# Substitutions in an antibody Fv directed at SarT

The starting design is an antibody Fv modelled against a mostly helical surface of SarT, an HTH-type transcriptional regulator from Staphylococcus. All structures and binding effects described here are inferred by computation, not observed.

Target sequence: MNDLKSKSNIKLMKRVLTTYELRKYLKKYFCLTLDNYLVLAYLDVFKNDEGKYFMRDIISYIGIDQSRIVKSVKDLSKKGYLNKCRDPHDSRNVIIVVSVKQHNYIKNLLSEININET

Starting design: VH: QVQLQQSGPRLVRPSQTLSLTCAISGDSISKENVTWSWIRQSPSRGLEWLGRTFPGAGGSNDYAVSVKSRITVNPDTSRNQFTLQLNSVTPEDTALYYCARRPIGPPPEGRNSFDYWGQGTLVTVSS VL: QSALTQPASVSGSPGQSITISCTGTSSNIGKHNYVNWYQQHPDKAPKVLLYEDSERPSGVSSRFSGSKSGNTASLTISGLQAEDQADYHCSSFGPSTPPVFGGGTKLTVL

Predicted starting complex, target first:
Amino acid sequence: MNDLKSKSNIKLMKRVLTTYELRKYLKKYFCLTLDNYLVLAYLDVFKNDEGKYFMRDIISYIGIDQSRIVKSVKDLSKKGYLNKCRDPHDSRNVIIVVSVKQHNYIKNLLSEININET
Amino acid sequence: QVQLQQSGPRLVRPSQTLSLTCAISGDSISKENVTWSWIRQSPSRGLEWLGRTFPGAGGSNDYAVSVKSRITVNPDTSRNQFTLQLNSVTPEDTALYYCARRPIGPPPEGRNSFDYWGQGTLVTVSS
Amino acid sequence: QSALTQPASVSGSPGQSITISCTGTSSNIGKHNYVNWYQQHPDKAPKVLLYEDSERPSGVSSRFSGSKSGNTASLTISGLQAEDQADYHCSSFGPSTPPVFGGGTKLTVL
């Protein structure tokens, strides 16, 4: 009973430590945050032929504070990772636009993360 | 327009510290997505990246393994410049030294390349 | 001892096309690292010629083109001109990988 809980806590502790290593890596090489990473990972996992994404879908999938995602998208846009525009059919909707070159850079960045070093 | 102006001594004695300065105009050393590097060139080794400072990433530094134990690259935000210090030099450190700017991030035109270079400083390490 | 291998020299006559190779490994060029090319005239600093394997900055002639396959990148200069006589350096990098350079290639225009 106690051994099972101890092994479960060790696994959870290692996951948390892996997240700290990811944060350190993103800062060291890119000046990026974990919130930035979540947005970039979404764009890579849900890559589509149009390179267009609704802000509301990103917010809904990631499931953290909407203000954090909006701030992160703004930061990534400033840094050249993505572009924003308004939906021509409904100006309340923000559309995220990612070019082929931006996608290729994001893919390469994410593929270089080595977070399983236990 | 971005310009990098180098300064520092051209003759250094063995075992001493080689120190060079790169002054930046037309850009800020604190620019969030820009790294600042030292690169040297010699007939025997060609171009060799030595290291960089990344002030936008909290002063993160990264150095080539070949010089890692002897090198320091420091930003000076108040003077908009950065420096190279290479300790314990030998005649094999004789080279033409360049500072260079490298923006990072998704590659628009010019990004992720050394797009602006200093004029070069030939440093001789000799008795 | 350069991380990337270039021929030490190449030559060509005006109007011809020449190609300079840059061969690395599966750890750099073959790992989806981007390749840059730099042109260096005597007594001058290197200047970006190509970035992202094949992209030209503003002001670089379309006579310069780049390609990459496997562990080898190539710079091609078509319509060779006297002013193309210079040293050419390839460089490889990934998003978090430190830059490495080739040994350089001296181009002579005959």

Numbering is sequential along each chain. Antibody residues are marked heavy or light, and all others belong to SarT.

Heavy Phe54, heavy Ile104, light Pro95 and light Ser96 gather around target Phe30, while heavy Pro106 rests on Gly80, Tyr81, Gln102 and Tyr105. Salt bridges join heavy Glu32 to Lys79, and light Glu52 and light Glu55 to Lys101. Each step alters the parent sequence, the best design so far.

1. Lysine goes in place of light Thr97, a CDR-L3 residue that grazes target Glu112. The variant is expected to be a stronger binder and becomes the parent sequence. The lysine lies against Glu112, and light His32 gains a hydrogen bond to Asn108. Opposite charges probably help, although no salt bridge appears.

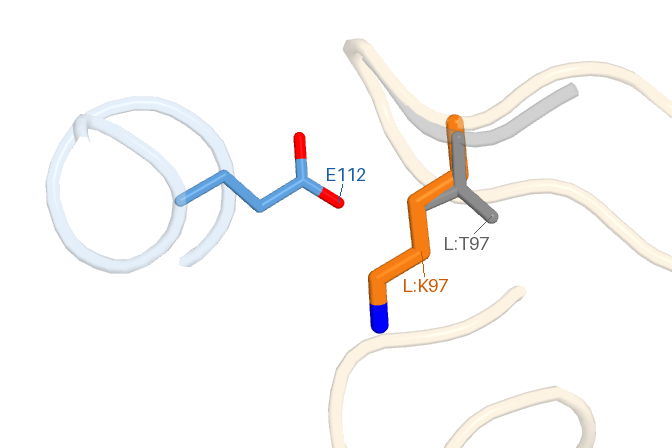
Lysine (orange) in place of light Thr97 (gray), with target Glu112 (blue). The close-ups each come from a single predicted structure, whose polar contacts are dashed; the text counts only contacts that most of the models share.

2. This step puts alanine in place of light Lys97, which lies against Glu112. The result is inferior by the score, so lysine stays. Alanine hardly reaches Glu112, suggesting that the lysine's length or charge is useful here.

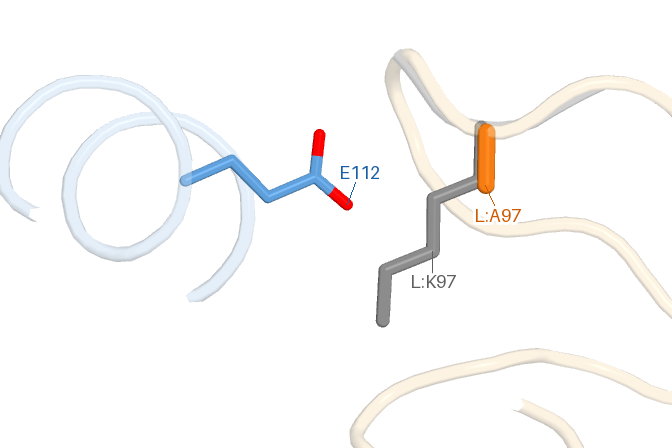
Alanine in place of light Lys97, with target Glu112.

3. Glutamate goes in place of heavy Gly58, which skims Lys27, and lysine in place of light Pro95, which contacts Phe30, Tyr105, Asn108, Leu109 and Glu112. A much weaker binder is expected. The glutamate forms a salt bridge with Lys27, but the lysine gives up Asn108, and light Tyr34 no longer rests on Tyr105. A charge may suit this largely hydrophobic patch poorly, though neither substitution is tested alone.

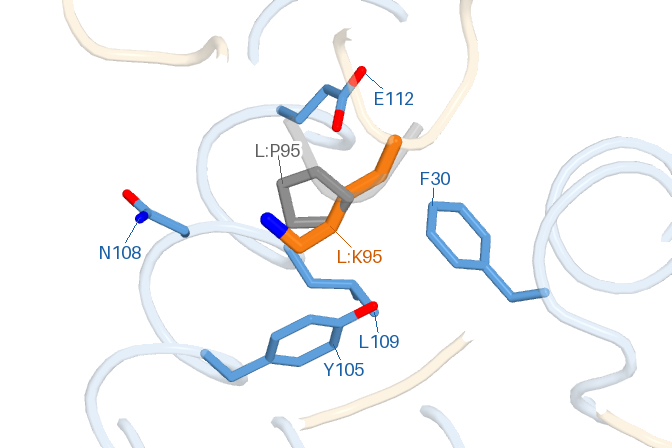
Lysine in place of light Pro95, with target Phe30, Tyr105, Asn108, Leu109 and Glu112.

4. In CDR-H3, serine is tried in place of heavy Gly105, which brushes Tyr81 and Tyr105. By the score, the variant is far inferior. Serine makes only marginal contact with Lys79 and Tyr105, and heavy Pro107 comes off Tyr105. The loop may need a backbone shape that glycine adopts most easily.

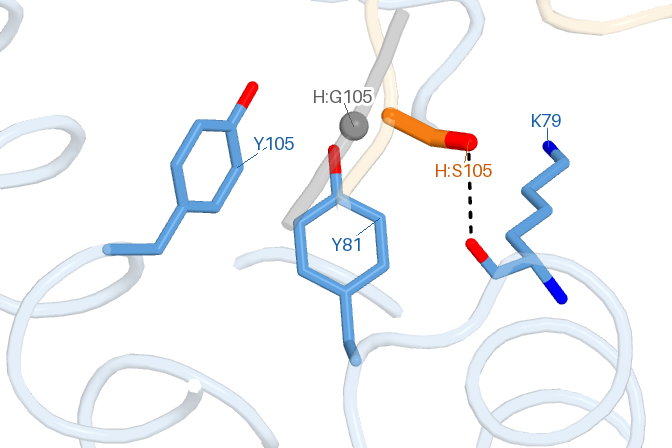
Serine in place of heavy Gly105, with target Lys79, Tyr81 and Tyr105.

5. Alanine goes in place of light Glu55, a CDR-L2 residue paired with Lys101. This design is expected to be a weaker binder. Alanine has no lasting target contact, and the lost salt bridge is the likely cause.

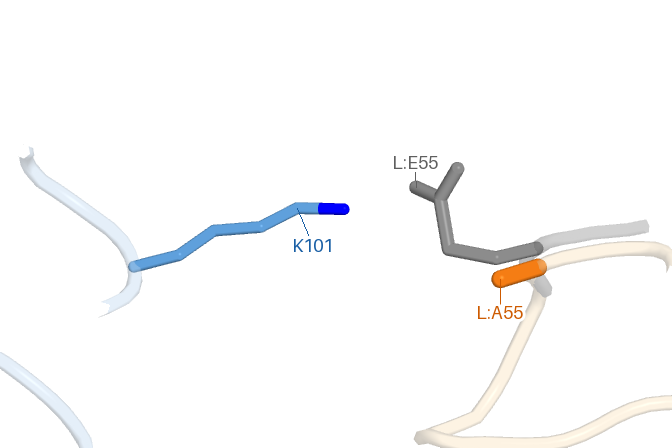
Alanine in place of light Glu55, with target Lys101.

6. The substitutions are aspartate in place of heavy Asn33, which contacts Lys79; glycine in place of heavy Ser60, which contacts Lys28; and leucine in place of heavy Gly105, near Tyr81 and Tyr105. The combination is far inferior by the score. The pose shifts, with leucine against Lys79, aspartate just reaching Cys31 and the new glycine off the target. Step 4 makes the leucine a suspect, but the effects cannot be separated.

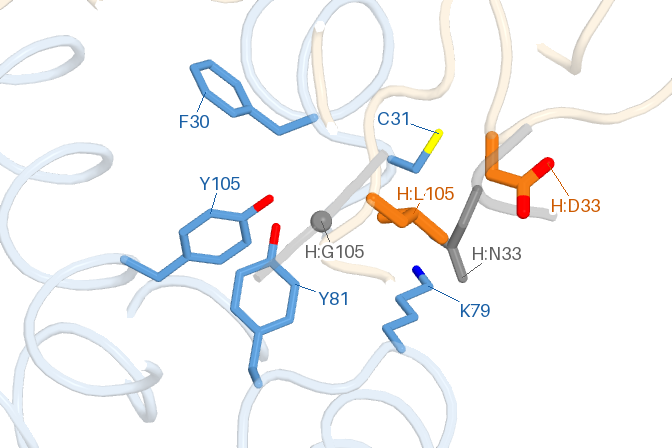
Leucine in place of heavy Gly105 and aspartate in place of heavy Asn33, with target Phe30, Cys31, Lys79, Tyr81 and Tyr105.

7. Glycine goes in place of heavy Pro107, which rests on Tyr105. The expectation is a much weaker binder. Glycine only skims Lys79 and Gly80, and CDR-H2 loses contacts with Lys28 and Cys31. Proline probably both supplies a packing surface and stiffens CDR-H3.

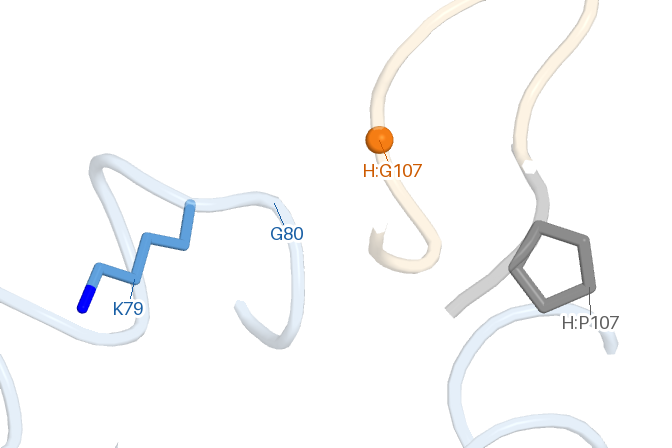
Glycine in place of heavy Pro107, with target Lys79 and Gly80 and the old binder overlaid on the new pose.

8. This step puts aspartate in place of heavy Glu32, methionine in place of heavy Asn33 and asparagine in place of light Pro95. Both heavy residues contact Lys79, the glutamate also pairing with Lys78 near the like-charged Asp75, while the proline sits on the Phe30 patch. The design is inferior by the score. Methionine keeps the Lys79 contact and asparagine hydrogen-bonds to Tyr105 and Glu112, but the shorter aspartate loses the salt bridge. That loss, along with light Glu52's bridge to Lys101, may outweigh the gains.

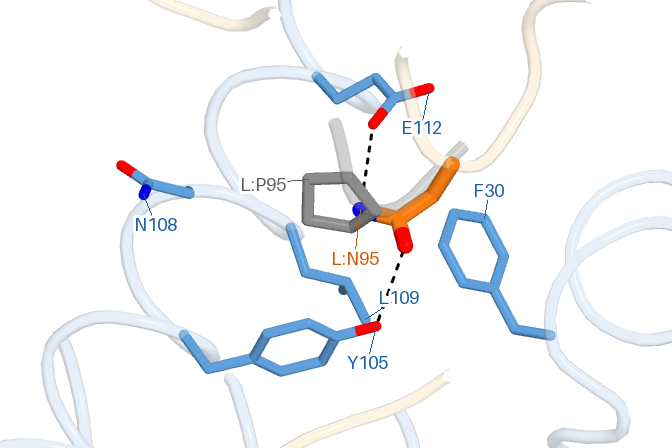
Asparagine in place of light Pro95, with target Phe30, Tyr105, Asn108, Leu109 and Glu112.

9. Valine goes in place of heavy Ala57, which sits against Lys27 and Cys31. With it come alanine in place of light Gly94, which grazes Glu112, and asparagine in place of light Lys97, which lies against it. The variant is expected to be a much weaker binder. Valine retains only a faint Cys31 contact, the new alanine still grazes Glu112, and asparagine leaves the target. Lost packing in either chain could be responsible.

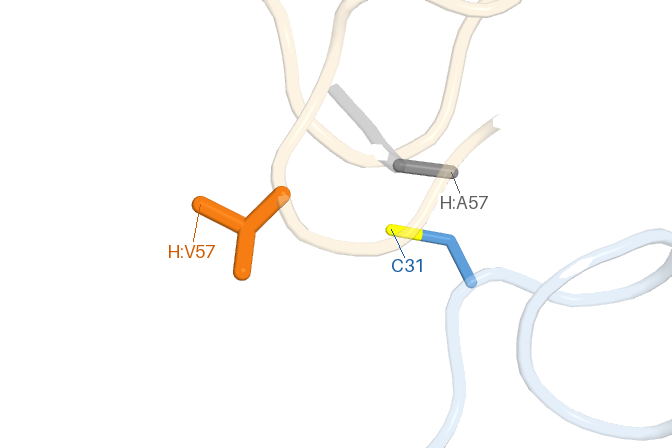
Valine in place of heavy Ala57, with target Cys31 and the old binder overlaid on the new pose.

10. Isoleucine is tried in place of heavy Ala57, beside Lys27 and Cys31, with tryptophan in place of light Glu55, the partner of Lys101. The pair is far inferior by the score. No reliable pose emerges, so contacts cannot explain the result, although step 5 suggests that removing the glutamate contributes.

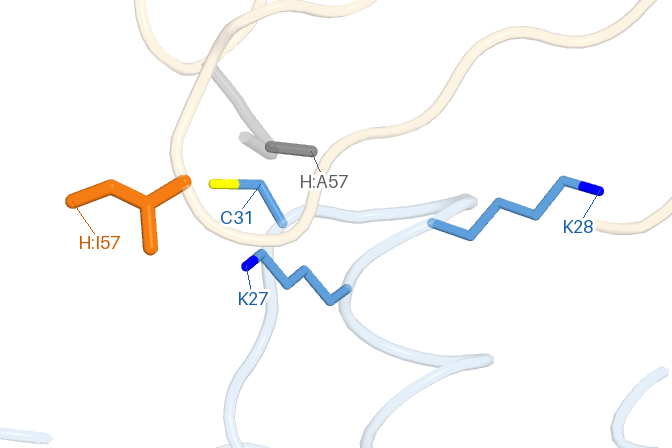
Isoleucine in place of heavy Ala57, overlaid on the earlier pose, with target Lys27, Lys28 and Cys31.

11. The substitutions are valine in place of heavy Arg102, which has no lasting target contact; asparagine in place of light Pro95, on the Phe30 patch; and threonine in place of light Lys97, against Glu112. Superior by the score, this design becomes the parent sequence. Asparagine contacts Tyr29 and Phe30, hydrogen-bonds to the Tyr29 backbone and bonds through its own backbone to Glu112, which threonine only grazes. Heavy Phe54, heavy Ser60 and heavy Asp62 gain interactions with Lys28. Asparagine also appears in step 8 and threonine reverses step 1, so removing the arginine may permit the better fit, but no variant isolates it.

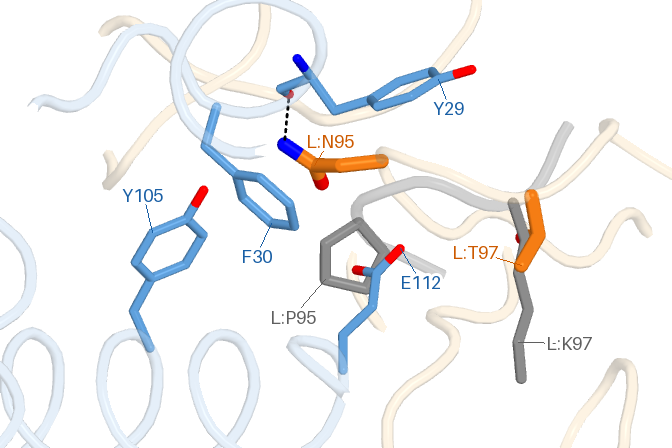
Asparagine in place of light Pro95 and threonine in place of light Lys97, with target Tyr29, Phe30, Tyr105 and Glu112 and the old binder overlaid on the new pose.

12. In CDR-H2, aspartate goes in place of heavy Phe54, which lies across Lys28 and Tyr29. A much weaker binder is expected. Aspartate does not hold the target, and heavy Ser60 and heavy Asp62 lose their bonds to Lys28. The aromatic ring probably supports this polar network.

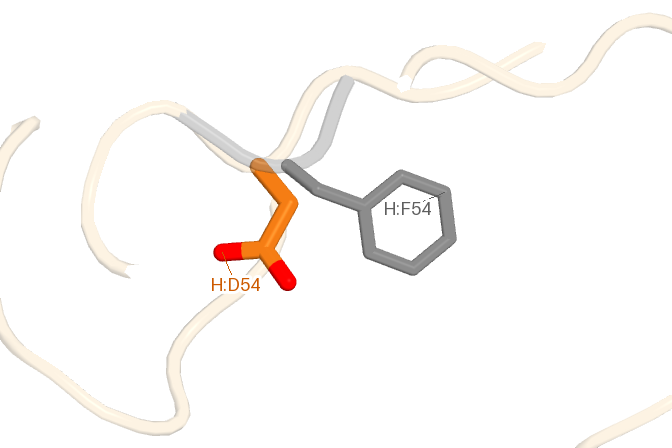
Aspartate in place of heavy Phe54, with the old binder overlaid on the new pose and no target residue near enough to draw.

13. Isoleucine goes in place of heavy Gly105, whose backbone bonds to Tyr105, and histidine in place of light Gly94, at the edge of Glu112. By the score, the result is far inferior. Histidine contacts Asn108 and hydrogen-bonds to Glu112, but isoleucine trades the Tyr105 bond for contact with Lys79, and heavy Pro106 leaves Gly80. A disturbed CDR-H3 would fit step 4, though histidine may also contribute.

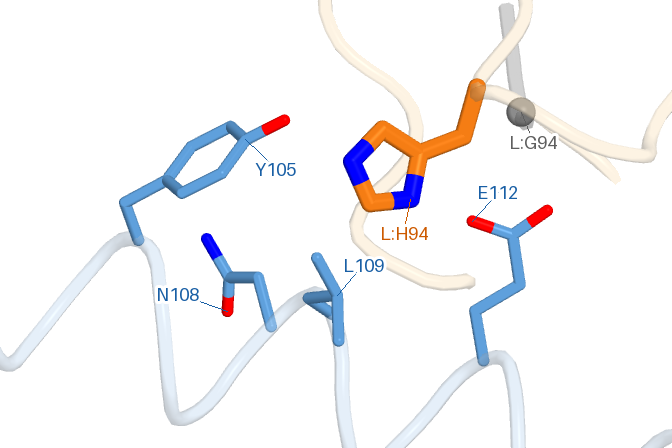
Histidine in place of light Gly94, with target Tyr105, Asn108, Leu109 and Glu112.

14. Phenylalanine is tried in place of light Ser96, which hydrogen-bonds to Tyr25 and Glu112 and touches Tyr29. This variant is expected to be a much weaker binder. The ring adds contacts with Phe30 and Asn116 and the backbone bond to Glu112 survives, but the hydroxyl's bonds vanish and heavy Ile104 loses Phe30. Extra packing apparently cannot replace a small, well-placed polar group.

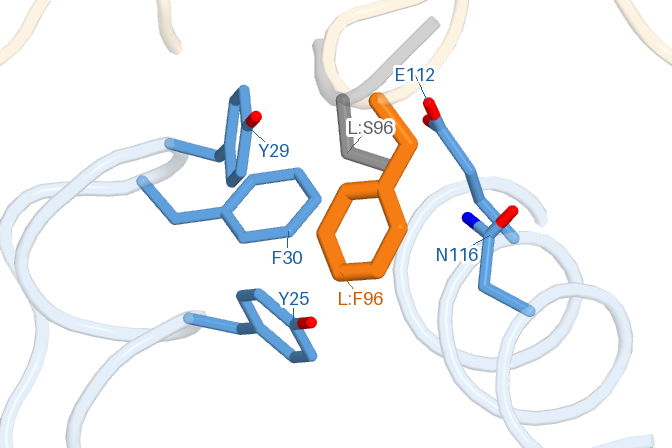
Phenylalanine in place of light Ser96, with target Tyr25, Tyr29, Phe30, Glu112 and Asn116.

15. Threonine goes in place of heavy Pro106, seated on Gly80, Tyr81 and Tyr105, and tryptophan in place of heavy Asn112, which brushes Tyr105. The design is far inferior by the score. Threonine scarcely reaches Lys79, and tryptophan finds no stable contact. Losing the proline's fit is a plausible cause, though it is not isolated.

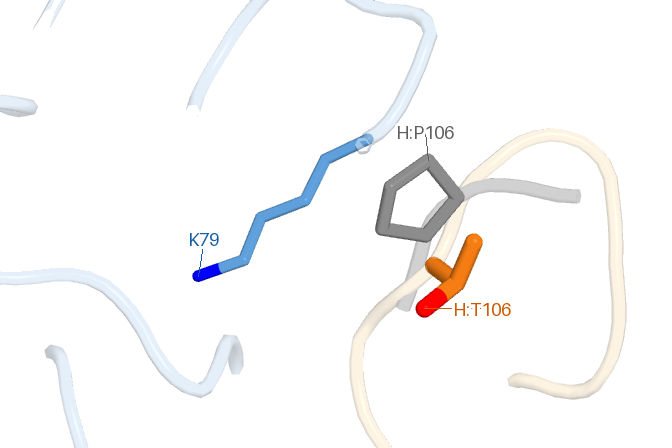
Threonine in place of heavy Pro106, with target Lys79 and the old binder overlaid on the new pose.

16. Methionine goes in place of heavy Asn33, now against Cys31, and alanine in place of light Gly94, which grazes Glu112. The variant is expected to be a stronger binder and becomes the parent sequence. Methionine spans Cys31 and Lys79, alanine adds no contact, and heavy Pro107 gains Lys101. Methionine's reach may help, but these substitutions also occur in the inferior designs of steps 8 and 9, so accompanying changes seem to matter.

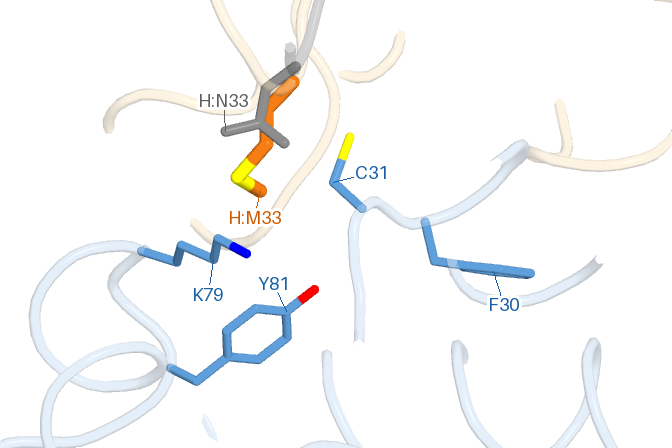
Methionine in place of heavy Asn33, with target Phe30, Cys31, Lys79 and Tyr81.

The design from step 16 is the best overall, far superior to the start by the score, with a confidently predicted interface. It differs from the start by heavy Met33, heavy Val102, light Ala94 and light Asn95.

Final design: VH: QVQLQQSGPRLVRPSQTLSLTCAISGDSISKEMVTWSWIRQSPSRGLEWLGRTFPGAGGSNDYAVSVKSRITVNPDTSRNQFTLQLNSVTPEDTALYYCARVPIGPPPEGRNSFDYWGQGTLVTVSS VL: QSALTQPASVSGSPGQSITISCTGTSSNIGKHNYVNWYQQHPDKAPKVLLYEDSERPSGVSSRFSGSKSGNTASLTISGLQAEDQADYHCSSFANSTPPVFGGGTKLTVL

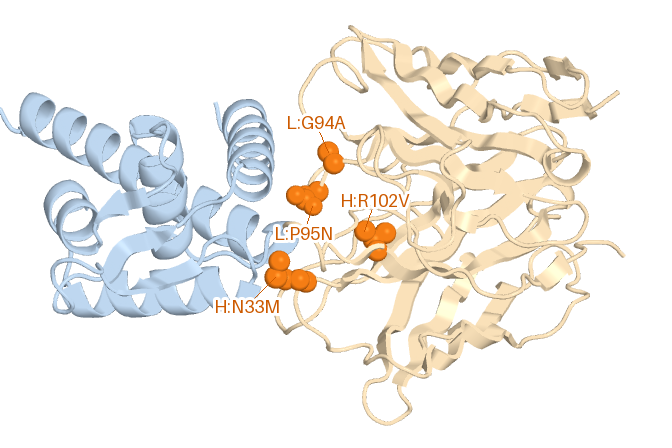
The final complex, with SarT pale blue, the antibody pale orange and side chains that differ from the start as orange spheres.

The predictions favor an aromatic ring at heavy 54 against target Lys28 and Tyr29, supported by polar bonds from heavy Ser60 and heavy Asp62. They favor glycine, proline and proline at heavy 105 to 107 around target Tyr105, and a small hydroxyl side chain at light 96 for Tyr25 and Glu112. An acid at light 55 is preferred to alanine, although its bridge to Lys101 is not among the final contacts. Methionine at heavy 33, valine at heavy 102, alanine at light 94 and asparagine at light 95 are supported only in combination. The predictions argue against any side chain tried at heavy 105, loss of the neighboring prolines, aspartate at heavy 54 and bulk at light 96, and less certainly against branched residues at heavy 57 and lysine at light 95.